# A minibinder on the strands and helical face of an archaeal beta-glucosidase

The binder covered a largely hydrophobic helical face of an archaeal beta-glucosidase, flanked by two strands whose backbones offered hydrogen bonds. All structures and binding effects described here were computational predictions, not measurements.

Target sequence: MKFPKNFMFGYSWSGFQFEMGLPGSEVESDWWVWVHDKENIASGLVSGDLPENGPAYWHLYKQDHDIAEKLGMDCIRGGIEWARIFPKPTFDVKVDVEKDEEGNIISVDVPESTIKELEKIANMEALEHYRKIYSDWKERGKTFILNLYHWPLPLWIHDPIAVRKLGPDRAPAGWLDEKTVVEFVKFAAFVAYHLDDLVDMWSTMNEPIKFINP

Starting minibinder: MRVYVLYVNKDGSYKLEKVPPGEDVEDFIRRILPDDVADEIEISENDDFVTASKKNGGTKVLVFRIDDN

Predicted starting complex, target first:
């Protein structure tokens, strides 16, 4: 058994389900446009429940952490929204990519100089706000687990409405496109670099990409 | 299914590498990282996600599983 003998009691949340609910916390992602699409709501593909009516964790995290602490929780597994950190495309920040003969990604190098270039286009205010959220939990002497991917993708990576209209060859198709791997690595390395001091354990993917298919 | 490992080099740079099809992820990690770093890494897997943790801080290893389906 690789787990410590002491159990950690805690809870998990995702950015899309928890962060929004008050003005100024909105982030436009593939899931955001999908749940707001009038055709999807009318057809019943989505419930019509909007993130604008969510628990507002982006603003109210101290209250949530107070409750979790009072309940005796030892850890939280939180999220970070790719679309919130990089609302603008990262394509122009170049990295060395090795591909096989079929065009599949074999390796990607992300030196510190690339991280510094990414800082010039990142939403650094959002990053700093995430640091405040995570620091509040950590300062209580608790364990913080960060999940890098819990479904939402930036619209510039995956536009599900455009994919429905034009097909995956003619619109940003998310994980169907090999370039998504390269861009995700930039995001993952950037987050790891900037948040390593706050993260006790990393969780990388939550559930298969099939939840993203239009 | 594509499996990748993201790790930090001694010089502080990050590198993503694809795990060859059929290779065990822990065997791959032990092959590409120094023994002292690999011994500090715990990998936990289940049907829905992969978690990786560091025991003592420092070098991080992140495992990504991407289902093409």
């Amino acid at each position: 058994m690789k787990f410590p003998k002491n159990f950690m009691f805690g809870y998990s949340w995702s950015g899309f389900q928890f962060e929004m609910g008050l003005p100024g916390s909105e982030v436009e992602s593939d899931w955001w446009v999908w749940v707001h699409d009038k055709e999807n709501i009318a057809s019943g593909l989505v419930s019509g429940d909007l993130p604008e009516n969510g628990p507002a964790y982006w603003h109210l995290y101290k209250q949530d952490h107070d409750i979790a602490e009072k309940l005796g929780m030892d850890c939280i597994r939180g999220g970070i929204e790719w679309a919130r950190i990089f609302p603008k495309p990262t394509f122009d920040v170049k990295v060395d990519v090795e591909k096989d003969e079929e065009g599949n990604i074999i390796s990607v190098d992300v030196p510190e100089s690339t991280i510094k270039e990414l800082e010039k286009i990142a939403n650094m205010e959002a990053l700093e706000h995430y640091r405040k959220i995570y620091s509040d939990w950590k300062e209580r002497g608790k364990t913080f687990i960060l999940n890098l991917y819990h479904w939402p993708l930036p619209l510039w990576i995956h536009d599900p409405i455009a994919v429905r209209k034009l097909g995956p060859d003619r619109a940003p198709a998310g994980w169907l496109d090999e370039k998504t791997v390269v861009e995700f690595v930039k995001f993952a390395a950037f987050v790891a670099y900037h948040l390593d001091d706050l993260v006790d354990m990393w969780s990388t993917m939550n559930e298969p990409i099939k939840f993203i298919n239009p | 299914m594509r499996v990748y490992v993201l790790y930090v080099n001694k010089d502080g740079s990050y590198k993503l590498e694809k795990v060859p099809p059929g290779e065990d992820v822990e065997d791959f990690i032990r092959r590409i990282l120094p023994d002292d770093v690999a011994d500090e890494i715990e990998i936990s897997e289940n049907d829905d996600f992969v978690t990786a943790s560091k025991k003592n801080g420092g070098t991080k290893v992140l495992v990504f599983r991407i289902d093409d389906n």

The binder's second strand paired with target I106 to V110, its fourth ran along target M201 to T204, and its first and fifth laid side chains against the helix bearing V181 and A188. Each candidate was built on, and compared with, the best design so far, called the working design. Residues numbered above 69 belong to the target.

## The first two strands and the rim

Taken on its own, K18->A appeared binding-neutral in the prediction and was not kept. On the second strand, alanine preserved both the backbone hydrogen bond and the packing with target I106, suggesting that lysine's long, charged side chain added little.

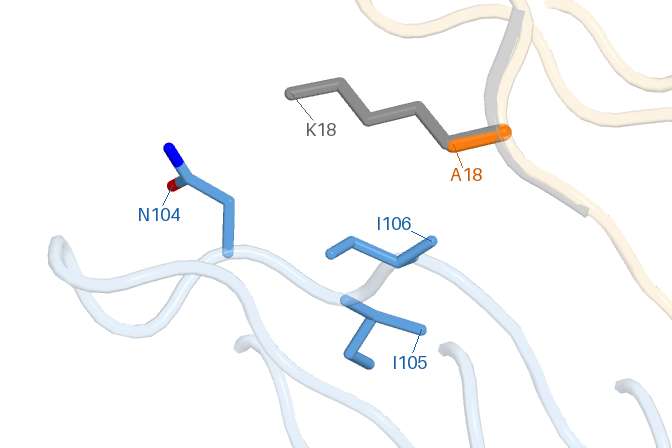
K18->A near target I105 and I106, with the old side chain gray, the new one orange and target residues blue. These views use one predicted model apiece and draw its polar contacts as dashes; only those that persist from model to model count as bonds in the text.

With R2->K/E17->Q, predicted binding stayed about where it was, and neither swap was retained. Lysine took over arginine's salt bridge from the first strand to target E178. Glutamine on the second strand, like glutamate, only grazed I106 and S107.

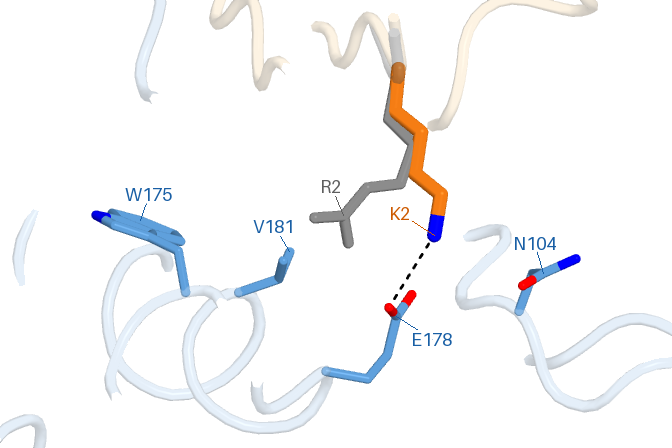
R2->K near target W175, E178 and V181.

Carrying L16->M/G58->N, the binder was predicted to bind more readily, and this became the working design. Flexible, nonpolar methionine kept leucine's backbone pairing with target V108 and its packing against V108 and V185. In a loop, asparagine hydrogen-bonded to the backbone of D196, which glycine had hardly reached. Binder E45 and N46 also gained bonds to N206. The added polar contacts may have helped, but neither swap was tested alone.

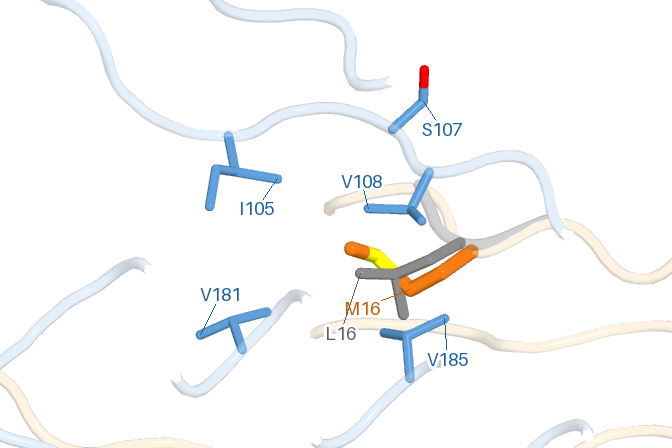
L16->M near target V108, V181 and V185.

L6->A seemed to hurt modelled binding and was dropped. Leucine had reached from the first strand to target A188, whereas alanine made no lasting contact. Binder Y14 also shifted from Y193 toward V185 and A188, so the cost may have come from disturbed packing around a much smaller side chain.

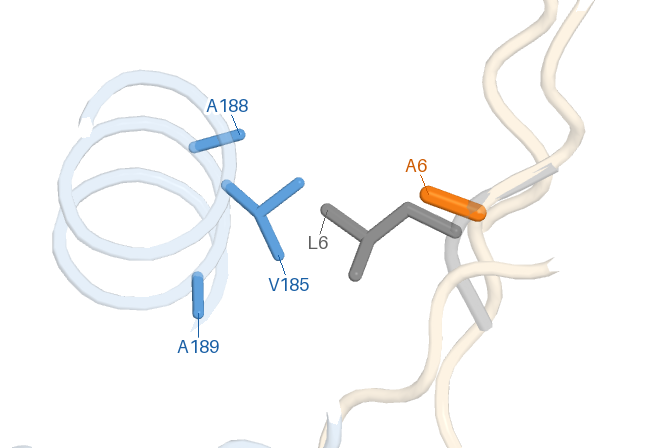
L6->A opposite target V185, A188 and A189.

Taken together, R2->V/T59->S appeared to disfavor predicted binding and were discarded. Uncharged valine gave up the salt bridge to target E178. In the loop, serine lost threonine's packing and backbone hydrogen bond with W202. Either loss could have been responsible.

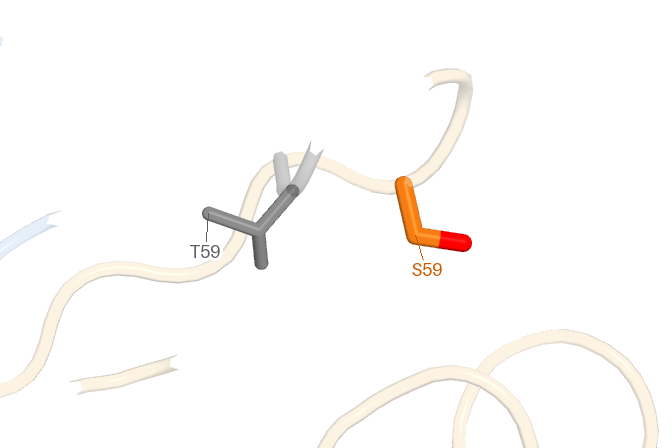
T59->S, with the old binder laid onto the new pose and no target residue close enough to be drawn.

## The second strand and outlying loops

For K18->H/N69->Y, computed binding got much worse, and the working design stood. Histidine kept lysine's contacts with target I106, and the binder's last residue had no stable contact in either form. Elsewhere, binder F49 lost its packing against H150 and T204, but nothing at the swapped positions explained so large a drop.

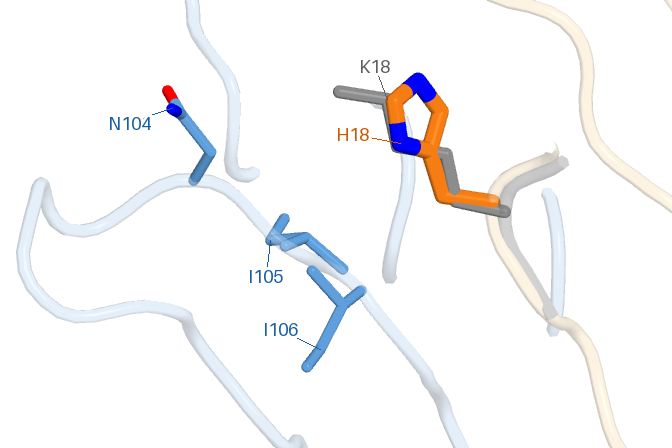
K18->H near target N104, I105 and I106.

Given M16->Y/F49->I, the binder was expected to bind far less readily, and the pair was rejected. Tyrosine kept methionine's contacts and added target V181. On the fourth strand, phenylalanine had lain against R77, N147, H150, T204 and M205, while the shorter isoleucine merely brushed R77 and S203. Vacating that site was a plausible cost, though tyrosine's bulk may also have mattered.

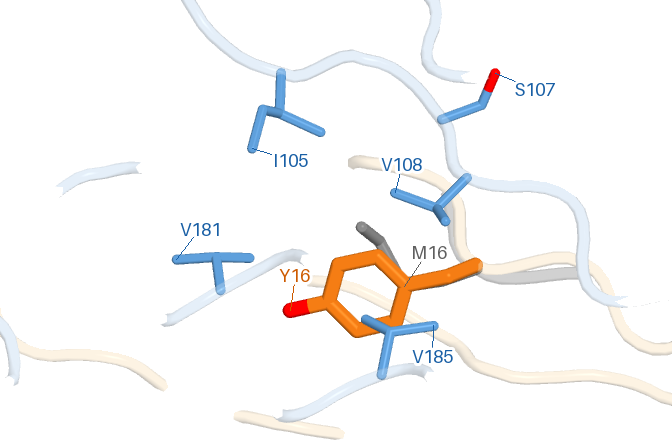
M16->Y near target V108, V181 and V185.

E17->W seemed to hurt predicted binding severely and was set aside. Tryptophan packed against target S107, which glutamate had only skimmed, but binder F49 lost contact with H150 and T204, and binder R65 with N206. A local gain thus came with distant losses, for no evident reason.

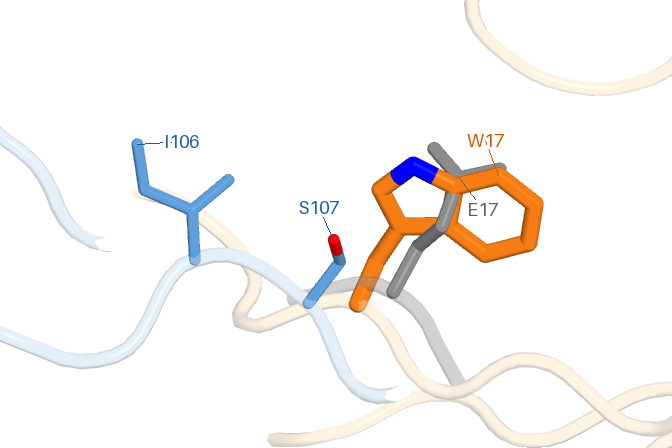
E17->W beside target I106 and S107.

As a pair, K18->H/D48->K appeared to disfavor modelled binding and were not adopted. Histidine again held target I106, and the loop kept its backbone bond to N206 despite the charge reversal. Binder F49 again left T204. Both candidates containing H18 had fared poorly, which cast suspicion on it without isolating it.

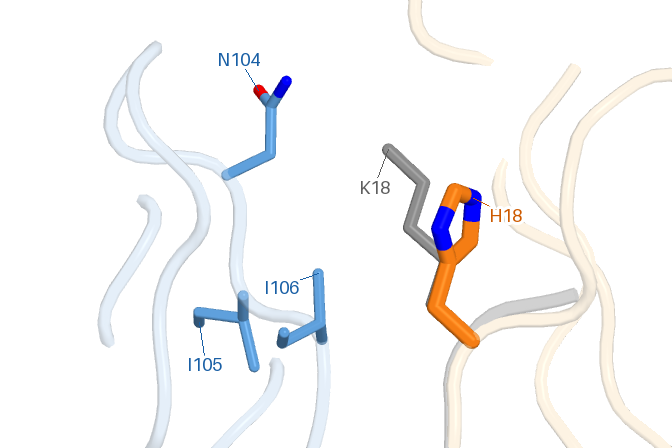
K18->H beside target I105 and I106.

## The helix from A188 to D196

In the case of L6->M/N58->Q, predicted binding held roughly steady, so the working design was unchanged. Methionine covered target A189 as well as A188. The longer glutamine lost asparagine's bond to the D196 backbone, but binder T59 formed bonds to D196, perhaps compensating.

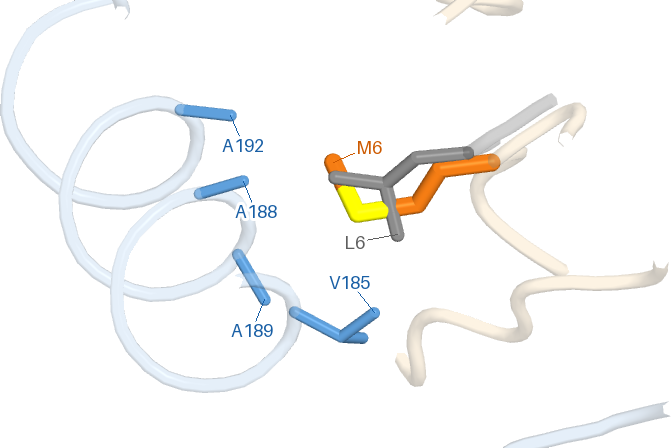
L6->M opposite target A188, A189 and A192.

With K60->R, the binder was expected to bind much as before, and lysine stayed. From this loop, either basic side chain packed against target D196 and formed a salt bridge with it.

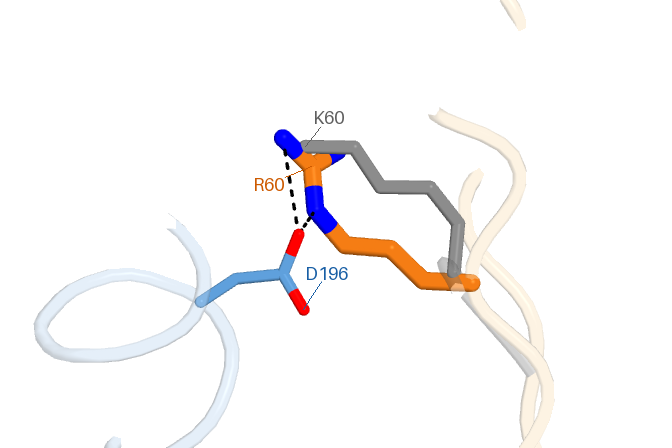
K60->R beside target D196.

## The fourth strand

A52->V seemed to help computed binding and entered the working design. The backbone hydrogen bond to target W202 persisted, and binder K54 gained one to D200, although the bonds from E45 and N46 to N206 disappeared. Valine made no new contact itself. Its beta-branched side chain suits strands and may have steadied the pairing.

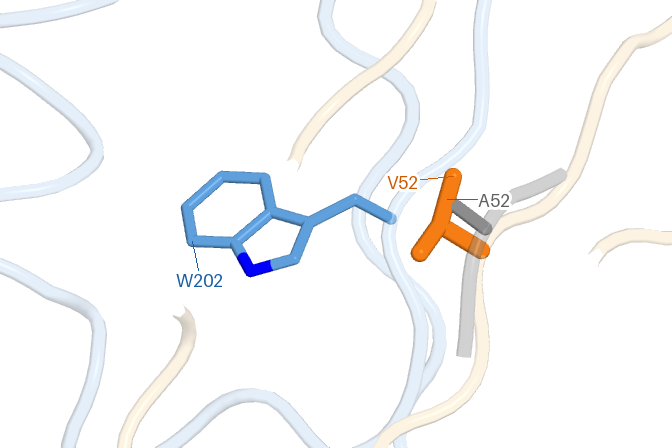
A52->V beside target W202.

In combination, F49->E/S53->R appeared to favor predicted binding, and both were carried forward. Glutamate traded phenylalanine's broad packing for a salt bridge to target R77 and a hydrogen bond to S203, while still touching M205. Arginine packed against M201 as serine had. Binder D67 gained a backbone bond to E207, at the price of bringing like charges together. Glutamate plausibly met this partly polar site's needs as isoleucine could not, but its contribution was not isolated.

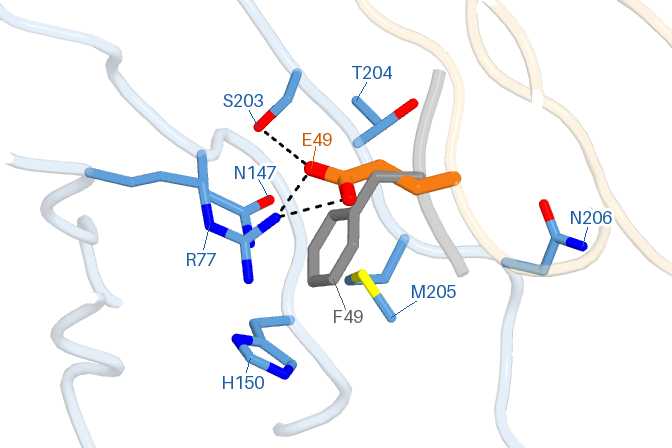
F49->E among target R77, H150, S203, T204 and M205.

As for R53->K, modelled binding barely moved, and arginine remained. Both long, basic side chains lay against target M201, so arginine's guanidinium group seemed dispensable.

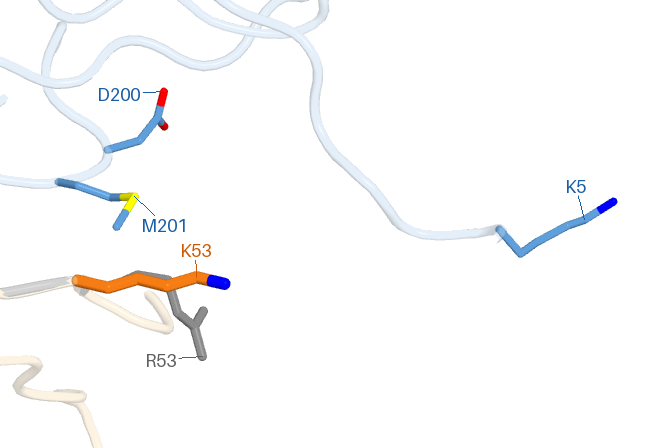
R53->K near target K5, D200 and M201.

## The hydrophobic face and its edges

Bearing L6->V/E45->S, the binder was predicted to bind about as before, and the pair was not taken up. Valine lost leucine's packing against target A188 and A189, while third-strand position 45 made no steady contact either way. The earlier alanine penalty therefore probably involved more than losing A188. Valine may have preserved enough bulk to support its neighbors.

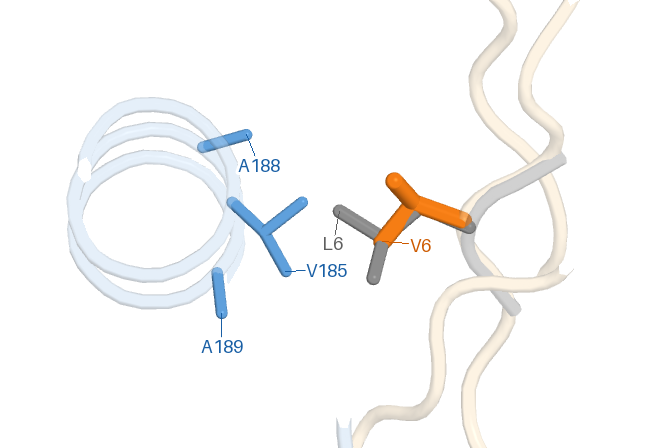
L6->V opposite target V185, A188 and A189.

E17->Y/L62->I seemed neutral for predicted binding and was not retained. On the fifth strand, isoleucine kept leucine's packing against target W202 and added L148. Tyrosine, like glutamate, scarcely met I106 and S107, so tryptophan's earlier penalty did not appear to extend to every aromatic residue.

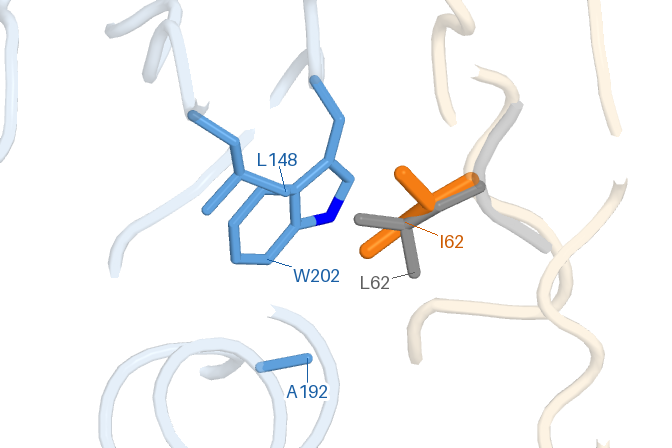
L62->I near target L148, A192 and W202.

Jointly, Y14->V/K54->H appeared binding-neutral in the model and were left out. On the second strand, valine kept the backbone bond to target V110 and the packing against A189, but gave up A192 and Y193. On the fourth, histidine lost lysine's salt bridge to D196 and its hydrogen bonds to D196, V199 and D200. The contacts did not explain why these losses cost so little.

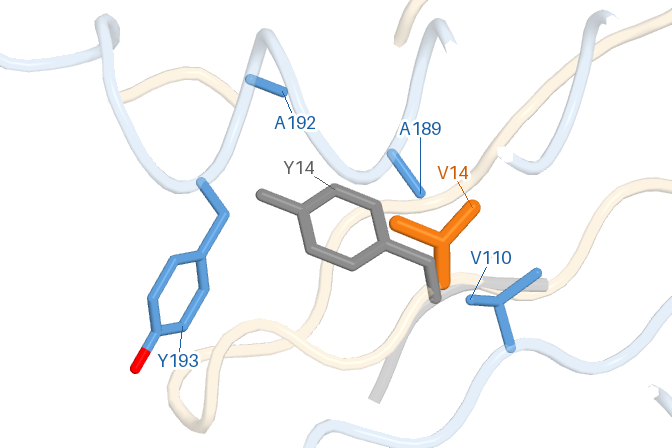
Y14->V near target V110, A189, A192 and Y193.

With K15->H, computed binding stayed essentially level, and lysine was kept. On the second strand, packing against target D109 gave way to a hydrogen bond with it, apparently an even exchange.

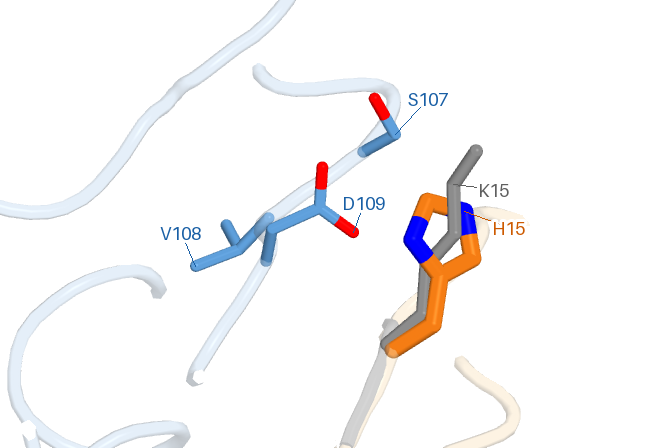
K15->H near target S107, V108 and D109.

## The whole interface

The best design combined L16->M/G58->N, A52->V and F49->E/S53->R. It was predicted to bind far better than the starting minibinder, with a confidently modelled interface.

Final minibinder: MRVYVLYVNKDGSYKMEKVPPGEDVEDFIRRILPDDVADEIEISENDDEVTVRKKNGNTKVLVFRIDDN

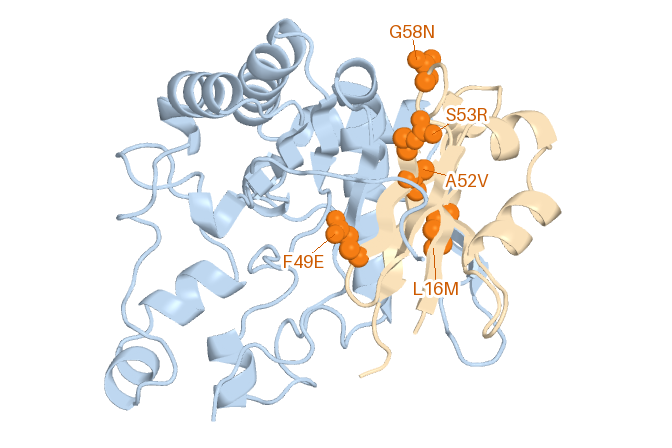
The final complex, with the target pale blue, the binder pale orange and side chains that differ from the start as orange spheres.

The predictions favored backbone pairing on both sides of the target's helix: binder positions 14, 16 and 18 with V110, V108 and I106, and positions 50, 52 and 54 with T204, W202 and D200. Valine at 52 was the only swap shown to help by itself.

Between those strands, the favored design offered nonpolar side chains: methionine at 16 against V108 and V185, leucine or isoleucine at 62 against W202, phenylalanine at 64 against V181 and F184, and leucine, methionine or valine at 6. At the polar margins, it placed glutamate at 49 facing R77 and S203, a long basic residue at 53 over M201, and asparagine at 58 and threonine at 59 near D196.

The predictions argued against alanine at 6 and tryptophan at 17. Less certainly, because these swaps came in pairs, they also discouraged histidine at 18, tyrosine at 16 with isoleucine at 49, and losing R2 and T59 together.